# Tuning a minibinder against the ferric uptake regulator

The starting design is an 81-residue helical minibinder set against Fur, the bacterial ferric uptake regulator, a transcription factor that responds to iron. All structures and effects on binding described here are computed, not measured.

Target sequence: MRKEYSTKSRKIILEYMENNKDKHFTAADINDYLSKNNISINLATVYRNLDKYTEEGLLMKYKSLDGKSFLYQFINKDSKCFNHLHMQCKNCGKIIHMECDFMEDISTHLYNHHGFKLSCDGSVLMGICKECERNL

Starting binder: GRDREFDRELDRVLARARREAERERDRGGDPEEPLDENFDELVRYFRRLFDESLTLEEAREYPSYQRATRAFQDLQDEFDQ

Predicted complex (target, then binder):
């Protein structure tokens, strides 16, 4: 007999993530969503599930701009490259994924010319996105 | 110290959580539910032992808390098979 395990809370957490693919969110955002669906779950358990999904490669985890909390964002598992650089706008917080063949060139340059082996897991380039720069 | 005391409690709570999850699975229920309940209880114990004023963000930085999180994750993975 096939066994499948899912809780109402886990199913709804995944639903939230699926509906918010292009956004980052906090554990508090998830907890608020669960409350709206009449699911009571301790915030510590929400964090445990988010950390599980991060370890499984479903989420990326970042420090917030003020450094006080963690932000999470859904990783589309249909993407061919999970190990690529991310850029975060210092003004609006938007995450931009560098999905291009140039990543190999960047890594090669850093290694050969600067003796630095780039780790793409969790690396974030900070800057200002074009939209925010245009609105200076 | 507090880390050793917490690790002993973690072992006790893990054993209890496993028994309760096995029982729940055997009834056709969701084994994750007793895991979540026991983890929440353990987090309350952590705060009493270390510092009741800790936020969850602060508590999650402790190595002993991180060990508990990993232990419960491993236990949950056993029931997901």
């Amino acid at each position: 007999m096939r066994k499948e395990y899912s809780t109402k809370s886990r199913k709804i957490i995944l639903e939230y993530m699926e509906n918010n693919k292009d956004k980052h969110f906090t554990a508090a955002d998830i907890n608020d969503y669960l409350s709206k669906n009449n699911i009571s779950i301790n915030l510590a358990t929400v964090y445990r599930n988010l950390d599980k999904y991060t370890e499984e490669g479903l989420l990326m985890k970042y420090k917030s701009l003020d450094g006080k909390s963690f932000l999470y964002q859904f990783i589309n598992k249909d993407s061919k490259c999970f190990n690529h650089l991310h850029m975060q706008c210092k003004n609006c917080g938007k995450i931009i994924h560098m999905e291009c063949d140039f990543m190999e060139d960047i890594s090669t340059h850093l290694y050969n010319h600067h003796g630095f082996k780039l780790s793409c897991d969790g690396s974030v380039l900070m800057g200002i996105c074009k939209e925010c720069e245009r609105n200076l | 110290g507090r880390d050793r005391e917490f690790d002993r409690e973690l072992d006790r709570v893990l054993a209890r959580a496993r028994r309760e999850a096995e029982r729940e699975r055997d009834r056709g229920g969701d084994p994750e539910e007793p895991l979540d309940e026991n983890f929440d209880e353990l987090v309350r114990y952590f705060r009493r032992l270390f510092d009741e004023s800790l936020t969850l963000e602060e508590a999650r930085e402790y190595p002993s808390y991180q060990r508990a999180t990993r232990a419960f994750q491993d236990l949950q993975d056993e029931f997901d098979q």

The binder's second, third and fourth helices gather around the target helix running from L43 to K52. Binder F39, V43 and L56 cover target A44, with L56 also reaching L43 and Y47. Salt bridges surround this patch, linking binder E32 to target R10, D36 to R48, R60 to D51, and D77 to K52. Every mutation below is in the binder and is tested on the running best.

## Round 1: E to D at position 32, D to S at position 36

With these two mutations in the second helix, the modelled complex seems more tightly bound. The shorter D32 keeps the salt bridge to target R10 and adds a hydrogen bond to T7. S36 still touches target T45 but gives up the bridge to R48, which binder Q73 now lies against. Neither mutation can be credited alone, and both are carried forward.

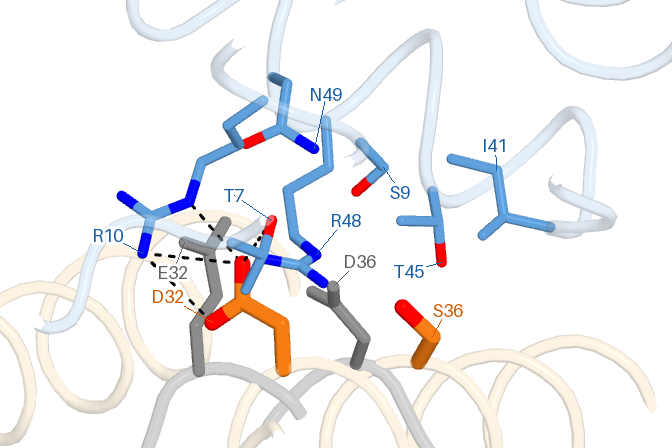
E to D at position 32 and D to S at position 36 near target T7, R10, T45 and R48, with old side chains gray, new ones orange and target residues blue. Dashes in these pictures mark polar contacts in a single prediction; only those that persist from model to model count as bonds in the text.

## Round 2: Q to N at position 73

Predicted engagement of the target by the N73 variant intensifies. In the fourth helix, Q73 hydrogen-bonds to the backbone of target R48. N73 bonds to the arginine's side chain instead, while staying against R48 and K52. The shorter amide may suit this spacing better, and it joins the running best.

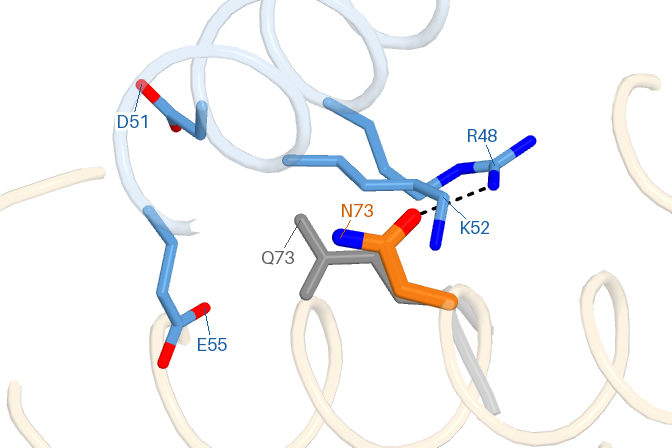
Q to N at position 73, beside target R48, D51, K52 and E55.

## Round 3: V to H at position 43

H43 versus the running best in predicted binding: advantage to the running best. Both valine and histidine rest against target A44. An alanine's methyl group offers the larger, more polar ring no hydrogen bond, which may explain the loss. V43 stays.

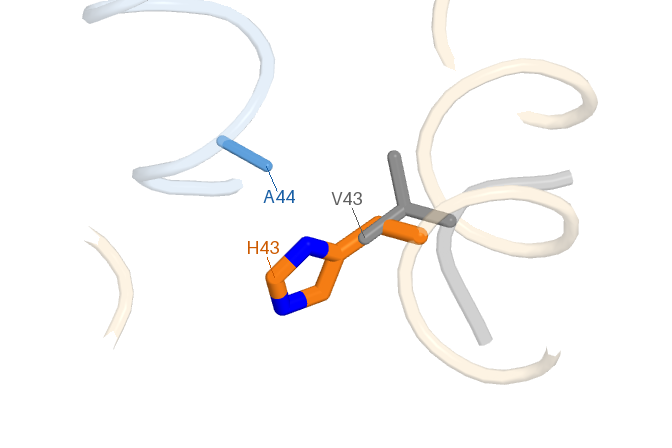
V to H at position 43, next to target A44.

## Round 4: E to R at position 33, L to F at position 56

Adding this pair should make binding tighter. Position 33 has no lasting target contact either way. In the third helix, F56 meets the same target L43, A44 and Y47 as leucine, plausibly covering them more fully, though its effect is not isolated.

Elsewhere, binder D32 trades its bridge to target R10 for contacts with K8 and the S9 backbone, and binder D30 bonds to the K8 backbone. Both mutations are kept.

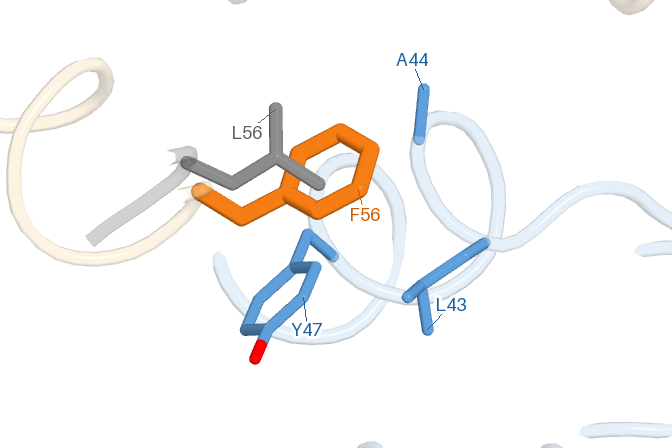
L to F at position 56, facing target L43, A44 and Y47.

## Round 5: R to E at position 44

With E44, the computed complex seems more loosely bound. Neither side chain at this second-helix position holds a target contact, so direct interactions do not explain the result. The charge reversal may act indirectly, since binder V43 leaves target A44 and D30 loses its bond to K8. R44 is retained.

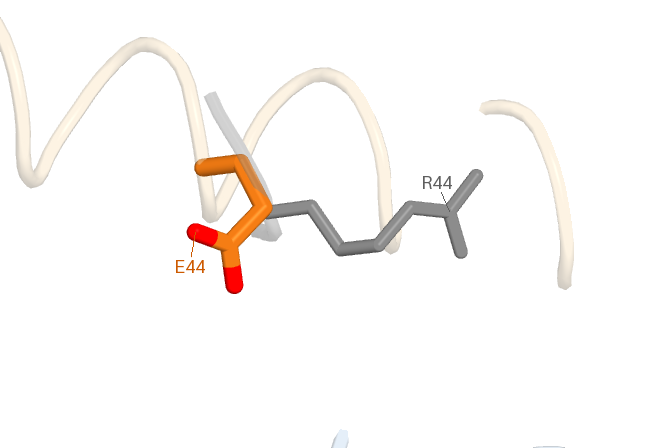
R to E at position 44, with no target residue close enough to draw.

## Round 6: F to L at position 56, E to V at position 57

Engagement by this variant is predicted to wane sharply. In the running best, F56 covers the nonpolar patch and E57 hydrogen-bonds to target Y47. The variant cannot be placed reliably on the target, so its contacts are unknown. Leucine served at 56 in earlier designs, which casts suspicion on valine, but the blame cannot be divided. Both are dropped.

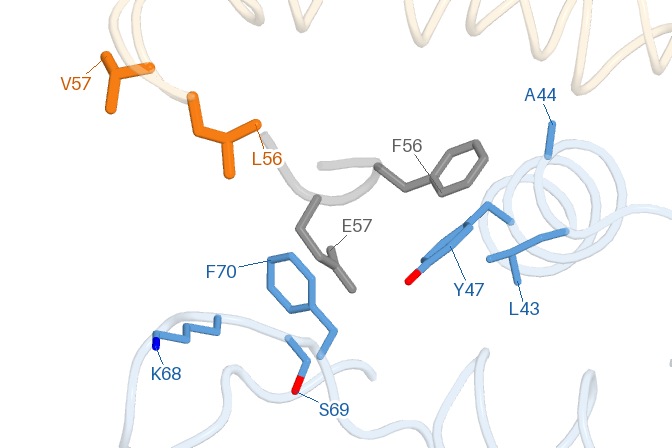
F to L at position 56 and E to V at position 57, laid onto the earlier design's pose near target L43, A44, Y47 and S69.

## Round 7: S to D at position 36, R to G at position 47

This pair versus the running best in modelled binding: roughly a tie. D36 keeps serine's hydrogen bonds to target N42 and T45, adds a bond to S9 and restores the bridge to R48. Binder position 47 stays clear of the target.

Lost bonds to target S6 and K8, or glycine's tendency to loosen a helix, may offset the gains. The running best is unchanged.

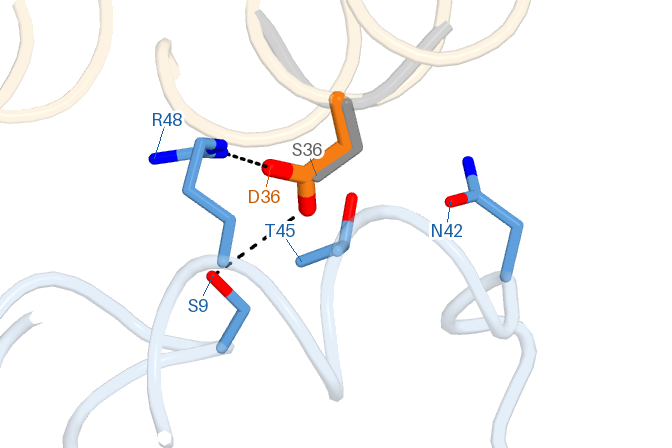
S to D at position 36, among target S9, N42, T45 and R48.

## Round 8: D to N at position 32

Introducing N32 should make binding much weaker. D32 lies along target T7, K8 and S9, hydrogen-bonding to both the backbone and side chain of S9. N32 keeps no stable contact, and binder D30 also lets go of K8.

The two side chains are nearly the same size, so charge is the likely difference. A carboxylate suits the exposed backbone NH groups at the start of a helix, where S9 sits. D32 stays.

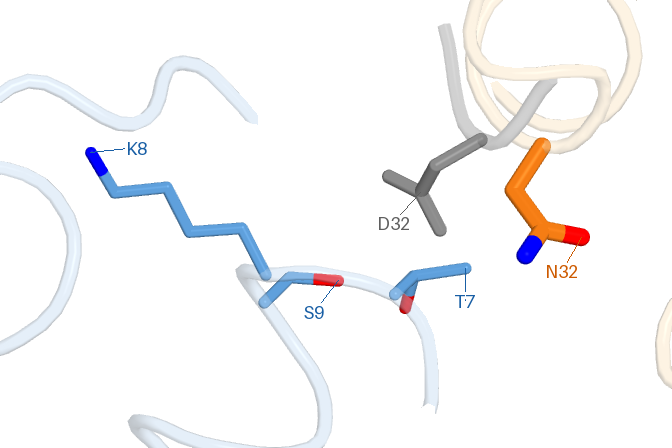
D to N at position 32, alongside target T7, K8 and S9.

## Round 9: D to L at position 32, Q to Y at position 81

With these mutations, the predicted complex seems far more loosely bound. L32 touches only target T7, and its side chain cannot hydrogen-bond to S9. At the binder's tip, Y81 merely grazes target R2, E4 and Y5, where glutamine had no regular partner. Given round 8, losing the carboxylate is the likelier cause. Neither is kept.

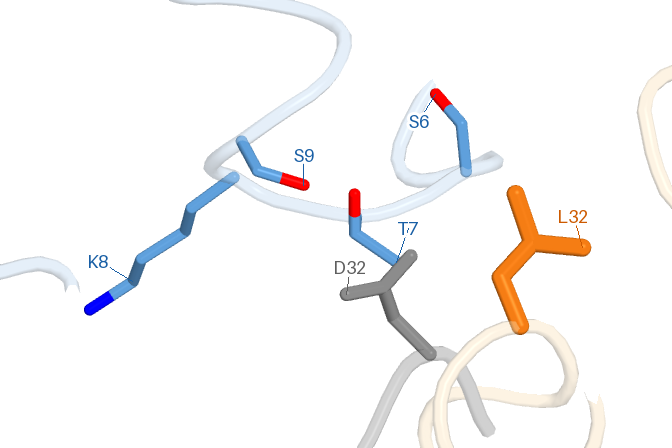
D to L at position 32, near target S6, T7, K8 and S9.

## Round 10: E to V at position 57, N to W at position 73

Computed engagement by this variant falls steeply. V57 touches target S69 and F70 but loses glutamate's hold on Y47. W73 spreads across target R48, D51, K52 and E55, yet forfeits asparagine's bonds to R10 and the R48 side chain.

The binder shifts, and D32 slips off target K8 and S9. The bulky ring may displace it, though V57 also featured in the large loss of round 6. Both are discarded.

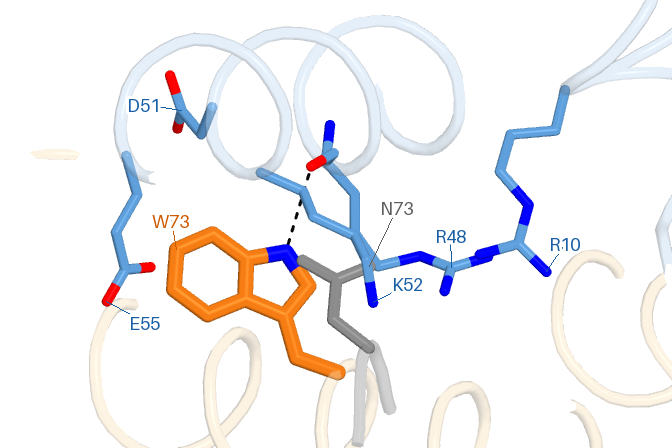
N to W at position 73, by target R10, R48, D51, K52 and E55.

## Round 11: R to Y at position 60

Y60 versus the running best in expected binding: about even. R60, in the third helix, bridges to target D51 and hydrogen-bonds to Y72, but sits near the like-charged K61. Y60 instead bonds to the Y47 backbone and leans against Y47, D51 and F70. Aromatic contact and relief from repulsion may balance the lost bridge. R60 remains.

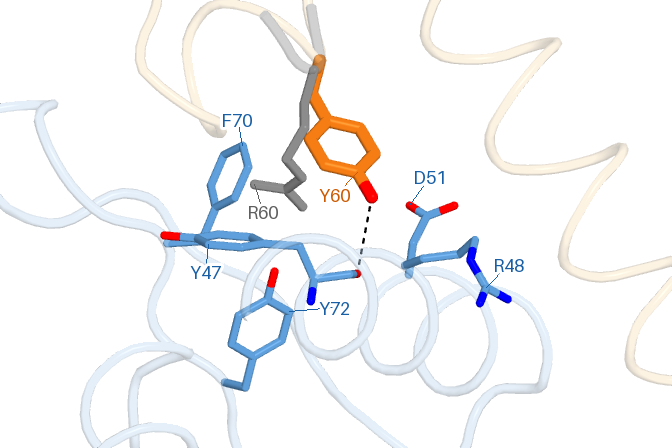
R to Y at position 60, among target Y47, D51, F70 and Y72.

## Round 12: E to M at position 61

Adding M61 should weaken binding. E61 only brushes target F70, and methionine fails to settle against that ring despite being nonpolar. Binder contacts with target Y5, S6 and K8 also disappear, for no obvious local reason. E61 is kept.

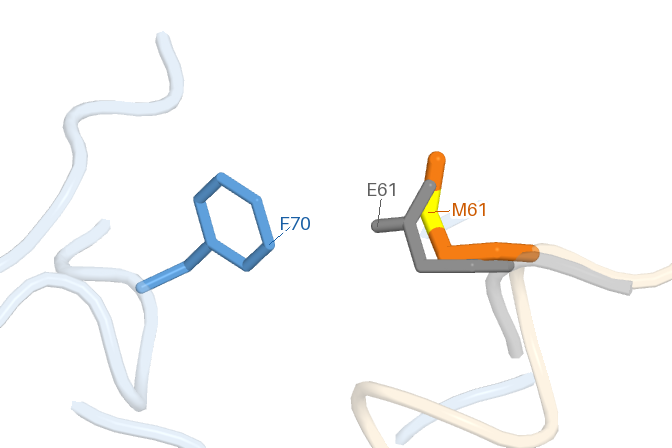
E to M at position 61, near target F70.

## Round 13: D to E at position 40, F to Y at position 56

With this pair, the modelled complex seems less tightly bound. E40 adds a hydrogen bond to target N42, which aspartate only touches. Y56 keeps phenylalanine's neighbours, L43, A44 and Y47, but its hydroxyl finds no bonding partner on the target. That could be costly in a nonpolar patch, although the longer E40 may contribute too. Neither goes forward.

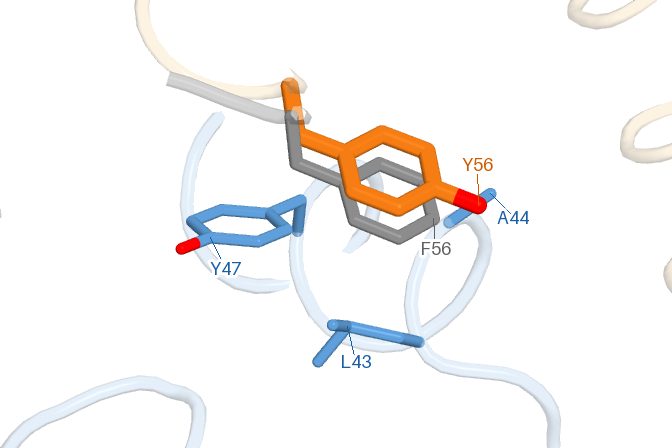
F to Y at position 56, against target L43, A44 and Y47.

## Round 14: S to G at position 36, F to Y at position 72

Predicted engagement by this variant wanes. G36 preserves the backbone bond to target N42 but has no side chain to reach T45. In the fourth helix, Y72 lies against target R48 just as phenylalanine does. Losing T45 is a plausible cause, since both serine and aspartate reach it, but the tyrosine cannot be excluded. Both are set aside.

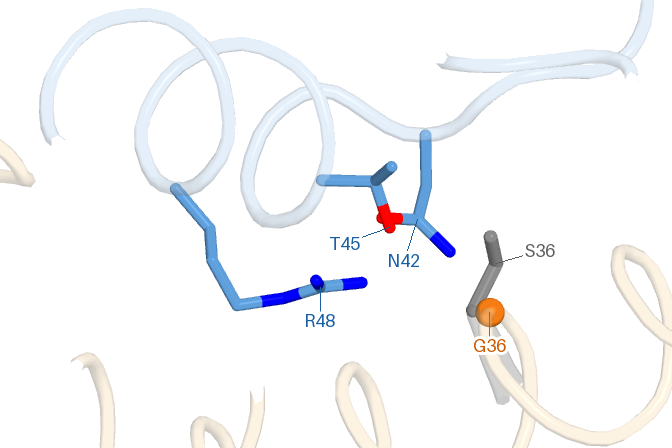
S to G at position 36, near target N42, T45 and R48.

## Round 15: N to Q at position 73, D to E at position 80

This pair versus the running best in predicted binding: a large advantage to the running best. Q73 loses the bonds to target R10 and the R48 side chain, consistent with round 2.

Near the end of the fourth helix, D80 hydrogen-bonds to the backbones and side chains of target S6 and T7 and bridges to R10. E80 merely touches T7 and R10. An extra methylene at each position probably overshoots these partners, and neither mutation is adopted.

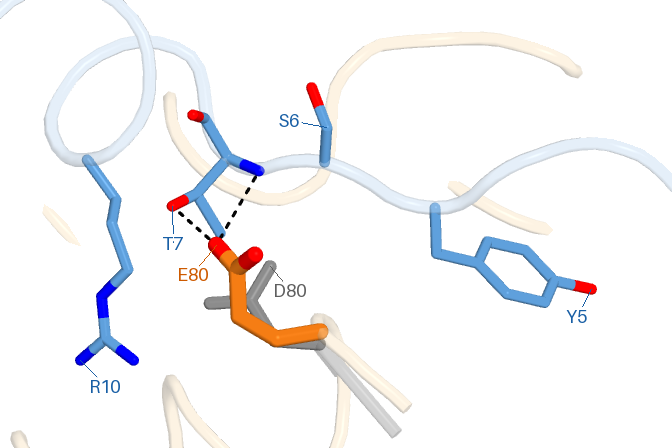
D to E at position 80, beside target Y5, S6, T7 and R10.

## Round 16: F to W at position 39

Adding W39 should leave binding about the same. Like phenylalanine, this second-helix tryptophan nestles against target A44 and R48, and it adds a hydrogen bond to the A44 backbone. The site appears to have room for the larger ring without rewarding it, so F39 stays.

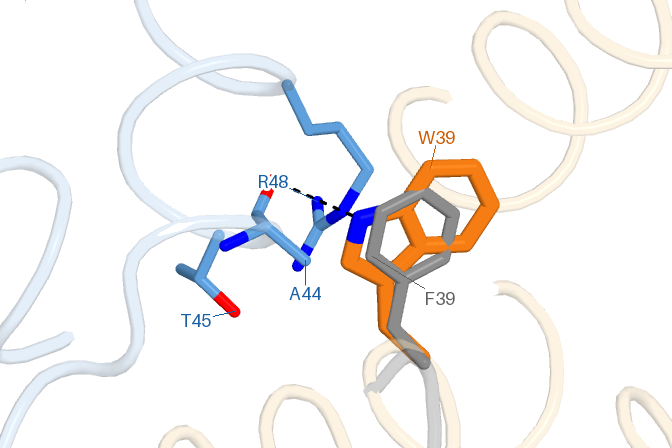
F to W at position 39, next to target A44, T45 and R48.

## What the target wants from a binder

The best design overall comes from round 4 and carries D32, R33, S36, F56 and N73. It has a confidently modelled interface and is predicted to bind far better than the starting design.

Final binder: GRDREFDRELDRVLARARREAERERDRGGDPDRPLSENFDELVRYFRRLFDESLTFEEAREYPSYQRATRAFNDLQDEFDQ

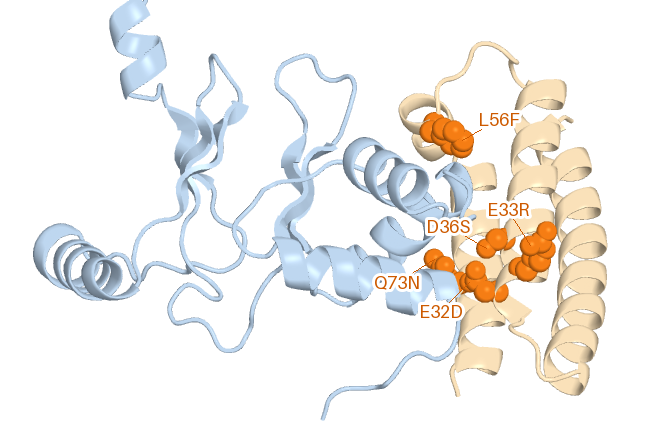
The final complex, with the target pale blue, the binder pale orange and side chains that differ from the start as orange spheres.

The predictions favor nonpolar cover for target L43, A44 and Y47, supplied by binder F56, V43 and an aromatic ring at 39. Short polar side chains anchor the edges: D32 at target T7 to S9, D80 at S6, T7 and R10, N73 at R48, and serine or perhaps aspartate at 36 for T45. Target Y47 is flanked by binder E57 and either arginine or tyrosine at 60.

The clearest things to avoid are removing the charge at 32, lengthening 73 and placing histidine at 43. Paired mutations also caution against V57, Y56, G36 and E80. Even binder R44 and E61, with little or no target contact, fare better in the predictions than the replacements tried.